# Mutating a nanobody against an archaeal biotin carboxyl carrier protein

The nanobody covered a leucine-rich helical face and the edge of a neighboring β-strand on its target, the biotin carboxyl carrier protein subunit of acetyl-CoA carboxylase from Thermoprotei. Every structure and every verdict on binding came from prediction, with nothing measured.

Target: MRRKFRVVLDGEVYEVEVEVEEGLSDLETLLRSLQTGIVRSVSTTGREVGARAEGAIQAPITGRVVEVRVKAGEMVDAGSTLVVMEAMKTRVEVRAPKRGRVREVYVKAGDVVKQGDPLLALA

Starting nanobody: QVQLQESGGGLVQAGGSLRLSCVASGRSISDDANVWFRQAPGKERKFVAAIYGYVLLYAESVKGRFTISRDNAKNTVHLQMNSLKPEDTAVYYCHSWDLDADVRYWGKGTQVTVSS

Predicted starting complex, target first:
Amino acid sequence: MRRKFRVVLDGEVYEVEVEVEEGLSDLETLLRSLQTGIVRSVSTTGREVGARAEGAIQAPITGRVVEVRVKAGEMVDAGSTLVVMEAMKTRVEVRAPKRGRVREVYVKAGDVVKQGDPLLALA
Amino acid sequence: QVQLQESGGGLVQAGGSLRLSCVASGRSISDDANVWFRQAPGKERKFVAAIYGYVLLYAESVKGRFTISRDNAKNTVHLQMNSLKPEDTAVYYCHSWDLDADVRYWGKGTQVTVSS
């Protein structure tokens, strides 16, 4: 499939048409869905996801939980992987937005979750 | 003027490691979807890994071997590539997508060659 892009090279903007494979279209769909999930979380609190540390870390997309890498009571650093999911045959790693303690984990490996479902609580 | 510049490519033996960097200038890319693509000779460009917000994405072919990260202070995205295989040989491109503006930026690419 052919797509048009604005490409910036050496500070100049070009409009180019490139052949993209089917997987790139799926990636764009995935990224747009993630954008919606992230924006909704911020809008709910009026702050970015990290500012909701006393609330739940939500599934950023509908998919299946592959692995939960943390346990209730565990201290995690910003950037630590909390949950691994699969969506549209893509590995999705949800990371801690800030340093905090895991208060509660709501999911386990094998669970199917919808965008916005709570995965765990980070304090 | 916005510019993405990849570095860190080269020749490496199978099983080895490389760390790619993509330094952005002209704007902050921390709110973008930051993506690595690769293109082998005669093949279509393929997704490798992405970071967007608190979420990391990996293609099946690289999971467990590659790690994407971002250093917001240096406006830089990294791709740590471990356990490299000959099939990882490609030109690797840094891509940054401002989803709100629907504007995309591409680097010129860096060659990675994995010998058996």

Numbering runs sequentially along each chain, not by an antibody scheme. Each candidate was built from and compared with the template, meaning the best design so far.

## p.Tyr58Pro

Binder Tyr58, in CDR2, made a backbone hydrogen bond with target Arg91 and rested against Arg91 and Glu93. Proline ranked lower. No reliable pose emerged, but proline lacks an amide hydrogen and probably disrupted the strand pairing.

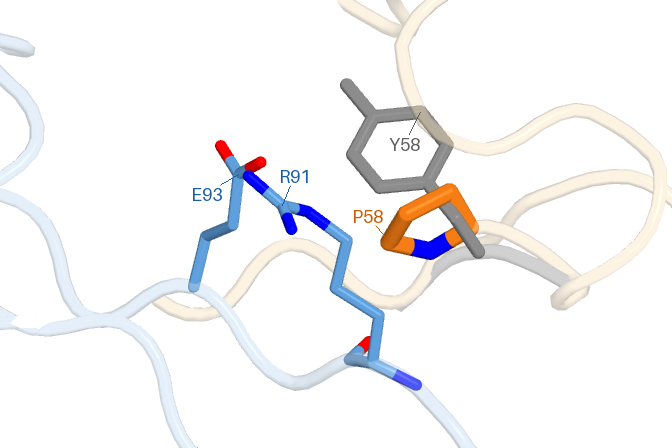
p.Tyr58Pro is overlaid on the template's pose near Arg91 and Glu93, with the old side chain gray, the new orange and target residues blue. Dashes in these pictures mark polar contacts in a single prediction; the discussion ignores those that don't recur across predictions.

## p.Tyr52Gly

Tyr52, also in CDR2, lay across target Leu31, Leu34, Gln35 and Ile38. Replacing it with glycine was predicted to be very harmful. The complex could not be modelled confidently; removing the whole side chain plausibly left this largely hydrophobic patch uncovered.

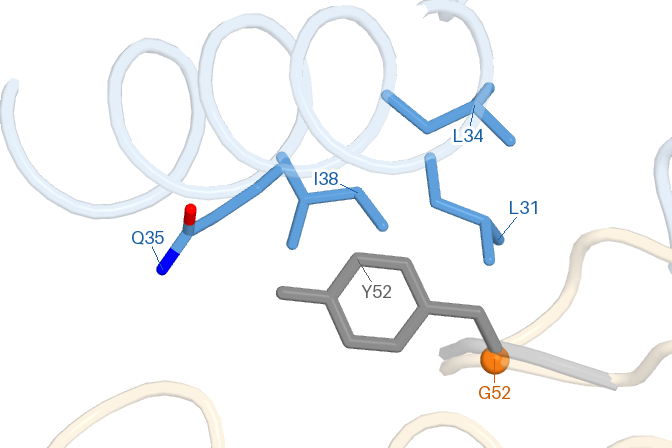
p.Tyr52Gly is overlaid on the template's pose near target Leu31, Leu34, Gln35 and Ile38.

## p.Tyr105Phe

This mutation removed the hydroxyl from CDR3's Tyr105, which touched target Val8. The candidate ranked about level and was not kept. Phe105 had no consistent target contact, suggesting that the Val8 contact mattered little.

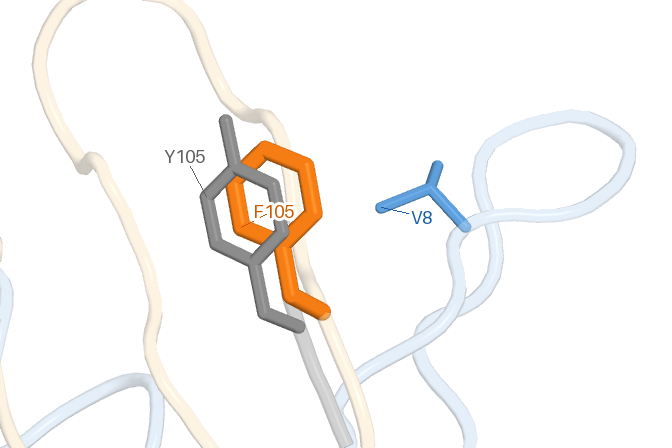
p.Tyr105Phe is shown with target Val8.

## p.Asp100Glu

In CDR3, Asp100 hydrogen-bonded to target Gln35. Lengthening it to glutamate was predicted to be harmless, without earning a place in the template. Glu100 only grazed Gln35, so that bond was probably a minor contributor.

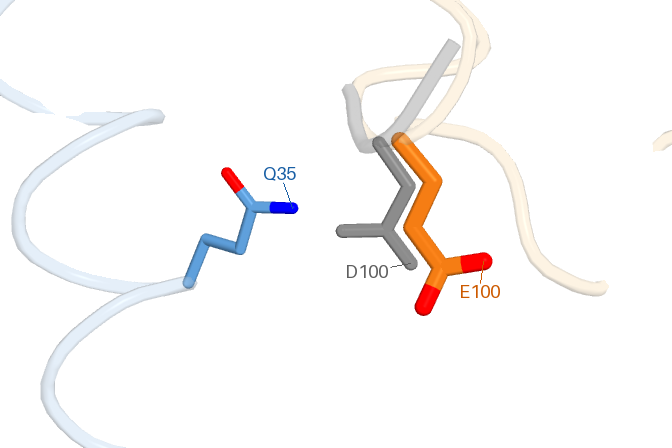
p.Asp100Glu is shown with target Gln35.

## p.Tyr54Glu

Tyr54 of CDR2 bonded backbone to backbone with target Arg95. Glutamate was computed to be roughly neutral and was not adopted. It kept that bond, lay against target Arg95 and Pro97, and formed a salt bridge with the arginine. These gains may have merely offset losing the ring.

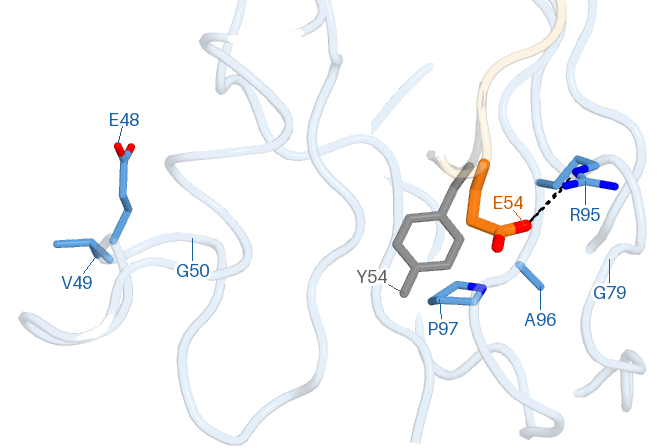
p.Tyr54Glu appears among target residues including Arg95, Ala96 and Pro97.

## p.Tyr54Val

Valine next replaced the same tyrosine, the backbone partner of target Arg95. This candidate was expected to be a weaker binder. Its pose was uncertain, but since glutamate had been tolerated, valine's short, β-branched shape was a likelier problem than lost aromaticity.

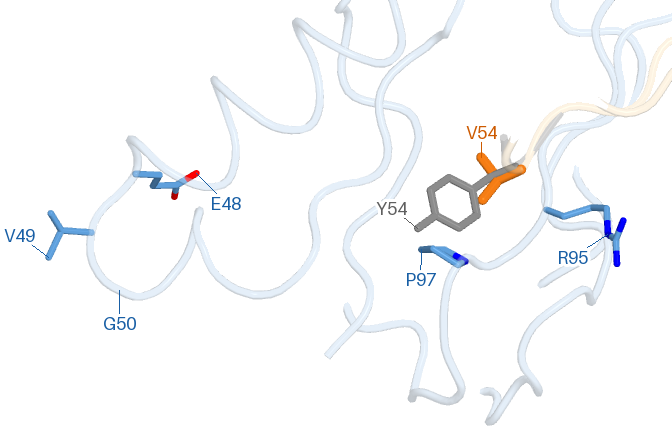
p.Tyr54Val appears among target residues including Arg95 and Pro97.

## p.Leu56Tyr/p.Val103Glu

Leu56 in CDR2 paired its backbone with target Glu93 and touched Glu93 and Arg95, while Val103 in CDR3 only brushed target Arg6. The double mutant ranked higher and became the template.

Tyr56 kept the backbone bond and leaned on Arg95, Glu103 found no lasting partner, and binder Leu57 lost contact with target Leu31. An aromatic ring can pair well with arginine's flat, charged group, although this candidate alone could not separate the two mutations.

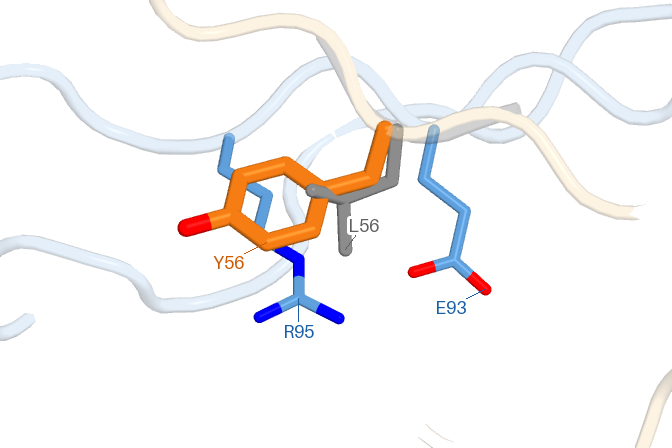
p.Leu56Tyr is shown with target Glu93 and Arg95.

## p.Tyr58Asp

Binder Tyr58 still bonded to the backbone of target Arg91 and rested on Arg91 and Glu93. Aspartate was computed to be strongly unfavorable. It hardly reached Arg91 and lost the backbone bond, though binder Tyr56 gained contact with Glu93. A short acid probably could not replace the ring's packing, and Glu93 may have repelled it.

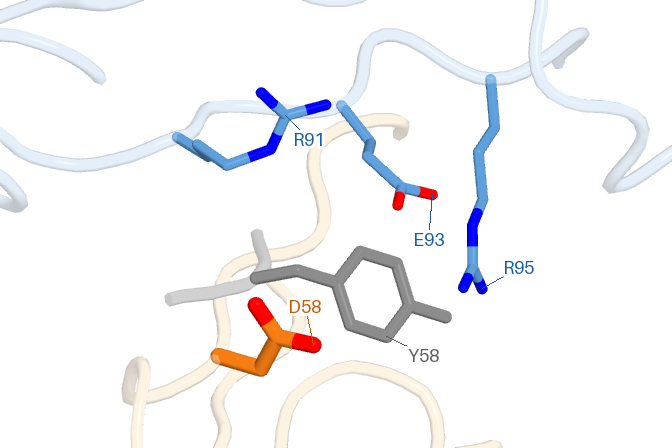
p.Tyr58Asp is shown with target Arg91, Glu93 and Arg95.

## p.Tyr52Thr/p.Leu57Tyr

Binder Tyr52 covered target Leu31, Leu34, Gln35 and Ile38, while Leu57 bridged the target's helix (Leu30, Leu34) and strand (Thr90, Val92). Changing both left the ranking about the same, and the template stood.

The pose shifted: Thr52 just skimmed Leu31, and Tyr57 met target Leu27, Thr90 and Val92. Binder Tyr54 traded target Val94 for Pro97, while binder Phe37 and Val55 lost Leu27 and Leu34, respectively. The larger residue at 57 may have compensated for the smaller one at 52, but neither was tested alone.

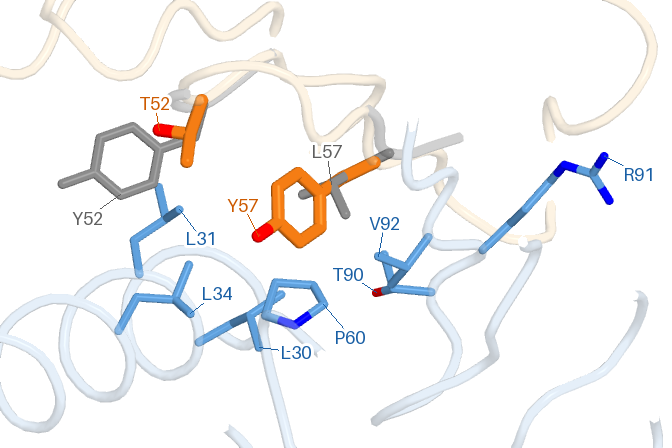
p.Tyr52Thr/p.Leu57Tyr appears among target residues including Leu30, Leu31, Leu34, Thr90 and Val92.

## p.Gly53Ala

Gly53 in CDR2 made only glancing contact with target Ile38. Adding a methyl group was predicted to be helpful, and alanine was carried forward. Ala53 sat against Ile38, probably filling a small hydrophobic gap; it may also have stiffened the loop.

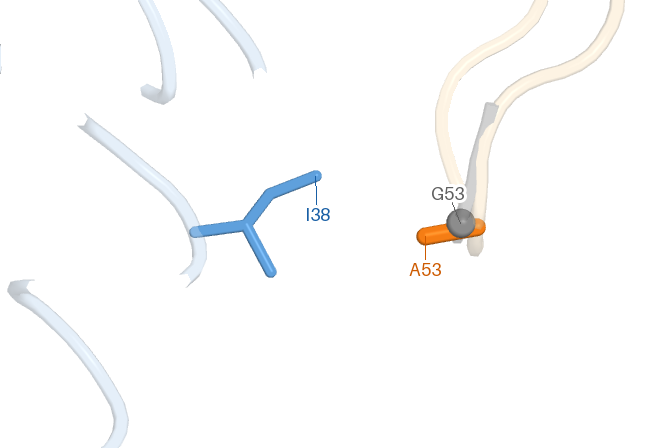
p.Gly53Ala is shown with target Ile38.

## p.Tyr52Glu

In this template, Tyr52 contacted target Leu34, Gln35 and Ile38. The glutamate candidate ranked far lower. Glu52 nevertheless touched those residues plus target Leu31 and hydrogen-bonded to the Gln35 backbone, while binder Leu99 lost Leu31. Burying a charge among hydrophobic side chains likely cost more than the new bond returned.

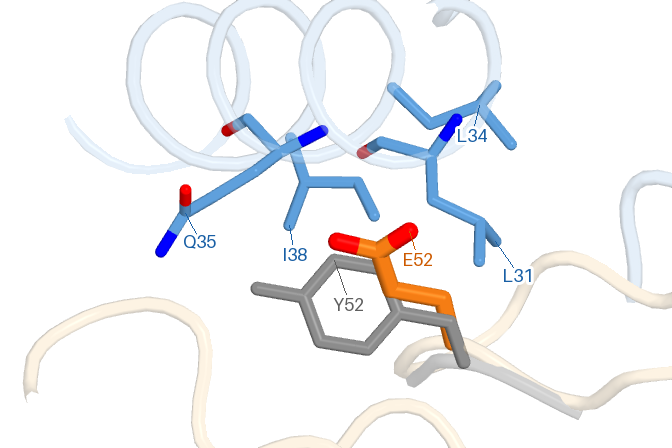
p.Tyr52Glu is shown with target Leu31, Leu34, Gln35 and Ile38.

## p.His95Val

Binder His95, at the base of CDR3, had no persistent target contact. Valine was computed to be favorable and joined the template.

Val95 made no such contact either. Elsewhere, binder Val35 gained target Leu27, binder Trp97 lost target Arg32, and binder Asp102 came near the like-charged target Glu28. These mixed changes did not explain the gain; better packing within the nanobody was one possibility.

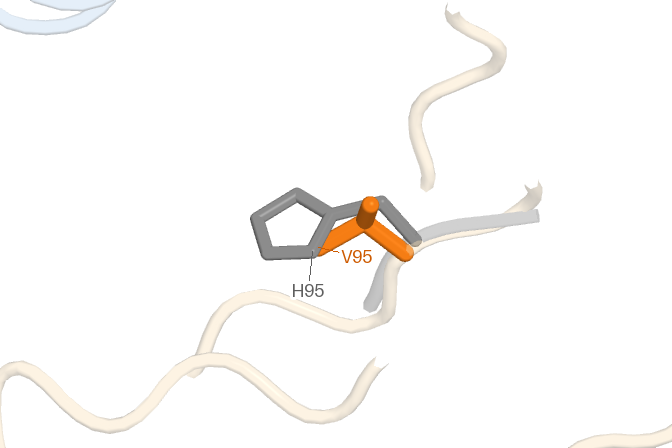
p.His95Val is shown with no target residue close enough to draw.

## p.Tyr56Leu

This reversion removed the tyrosine that touched target Arg95 and paired with the Glu93 backbone, leaving binder Glu103 in place. It ranked lower. Leucine preserved both contacts, which suggested that the ring itself was useful and had contributed to the earlier double mutant's gain.

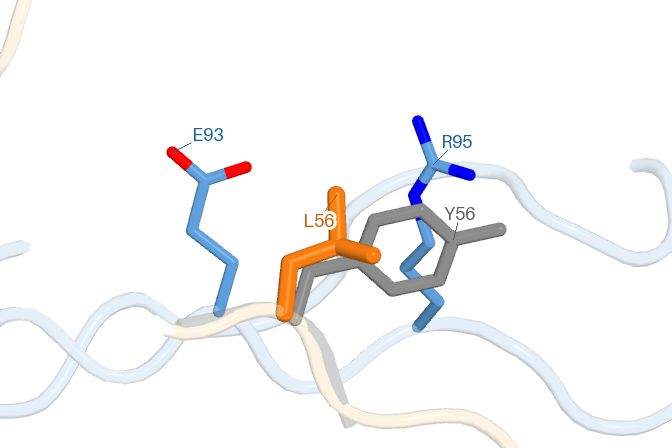
p.Tyr56Leu is shown with target Glu93 and Arg95.

## p.Tyr56Lys

Lysine then replaced Tyr56 beside target Glu93 and Arg95. The result was expected to be a much weaker binder. Both contacts survived, but Lys56 placed a positive charge near Arg95, so repulsion probably compounded the loss of the ring.

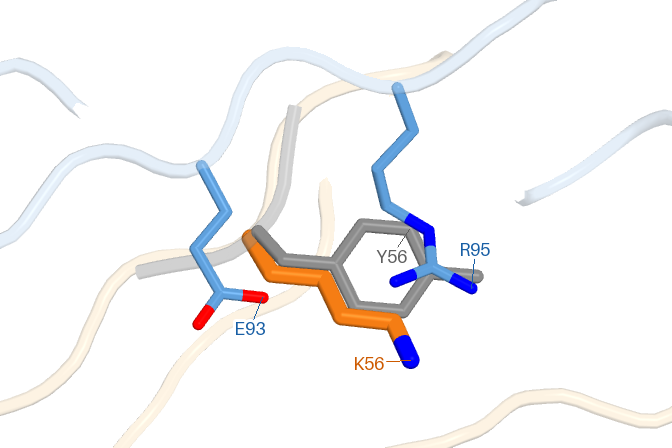
p.Tyr56Lys is shown with target Glu93 and Arg95.

## p.Tyr52Trp/p.Tyr54Val

Binder Tyr52 lay on target Leu34, Gln35 and Ile38; Tyr54 by now touched target Ile38, Val94 and Pro97 besides bonding to Arg95. Together, the mutations were predicted to be very harmful. There was no trustworthy pose to inspect. Tryptophan may have crowded the helix, but Val54 had already been unfavorable alone, so the blame could not be divided.

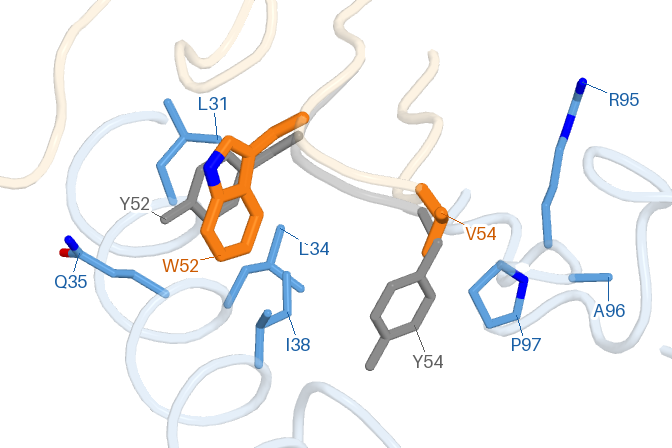
p.Tyr52Trp/p.Tyr54Val is overlaid on the template's pose near target residues including Leu34, Ile38, Arg95 and Pro97.

## p.Ala33Leu/p.Tyr54Val

Ala33 in CDR1 touched target Leu31, and binder Tyr54 held its contacts with Ile38, Val94, Arg95 and Pro97. This pair ranked far below the template.

In a shifted pose, Leu33 met target Leu30, while Val54 retained only Pro97 and the Arg95 backbone bond. Binder Val35 and Phe37 lost target Leu27, and Phe37 also lost Leu24. Extra bulk at 33 may have displaced the helix while valine thinned the packing, though the leucine was never tested alone.

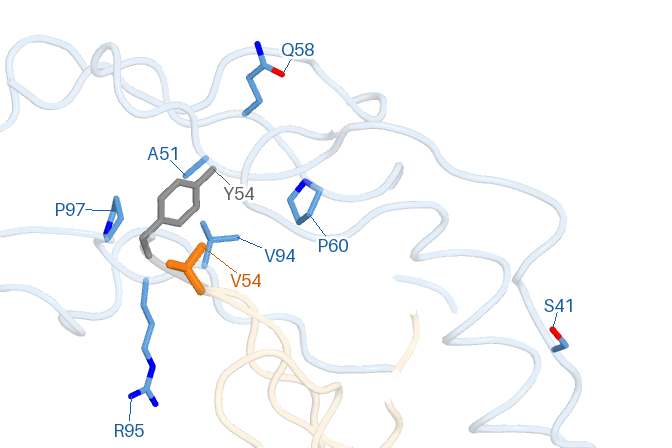
p.Tyr54Val appears among target residues including Pro60, Val94, Arg95 and Pro97.

## The final design: p.Gly53Ala/p.Leu56Tyr/p.His95Val/p.Val103Glu

The best design carried these four mutations and ranked far higher than the start, with moderate confidence in its predicted interface.

Final nanobody: QVQLQESGGGLVQAGGSLRLSCVASGRSISDDANVWFRQAPGKERKFVAAIYAYVYLYAESVKGRFTISRDNAKNTVHLQMNSLKPEDTAVYYCVSWDLDADERYWGKGTQVTVSS

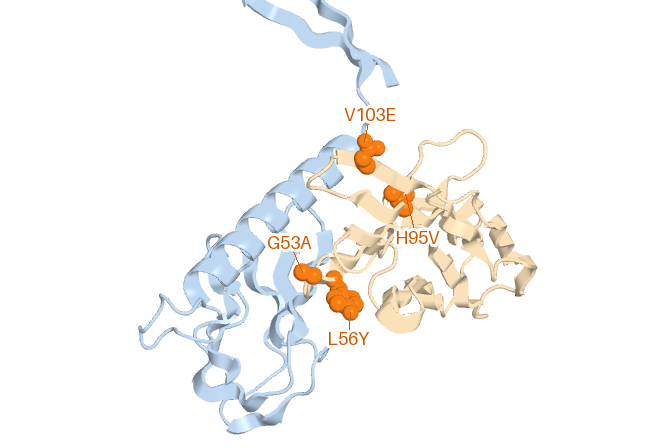
The final complex shows the target in pale blue and the binder in pale orange, with mutated side chains as orange spheres.

The predictions favored a CDR2 that paired its backbone at 54, 56 and 58 with target Arg95, Glu93 and Arg91. Tyrosine did best among the residues tried at 56 and 58, while 54 accepted tyrosine or glutamate. Against the helical face they favored Tyr52 and Ala53, with binder Val95 preferred away from direct contact. Binder Phe37, Phe47, Leu57, Trp97 and Leu99 supplied further hydrophobic cover, though none was mutated alone. Conservative changes at 100 and 105 made little difference.

The predictions argued against glycine or glutamate at 52, valine at 54, a positive charge at 56, and proline or aspartate at 58. Overall, they favored snug, uncharged packing on the target's helix and an unbroken backbone pairing along its strand.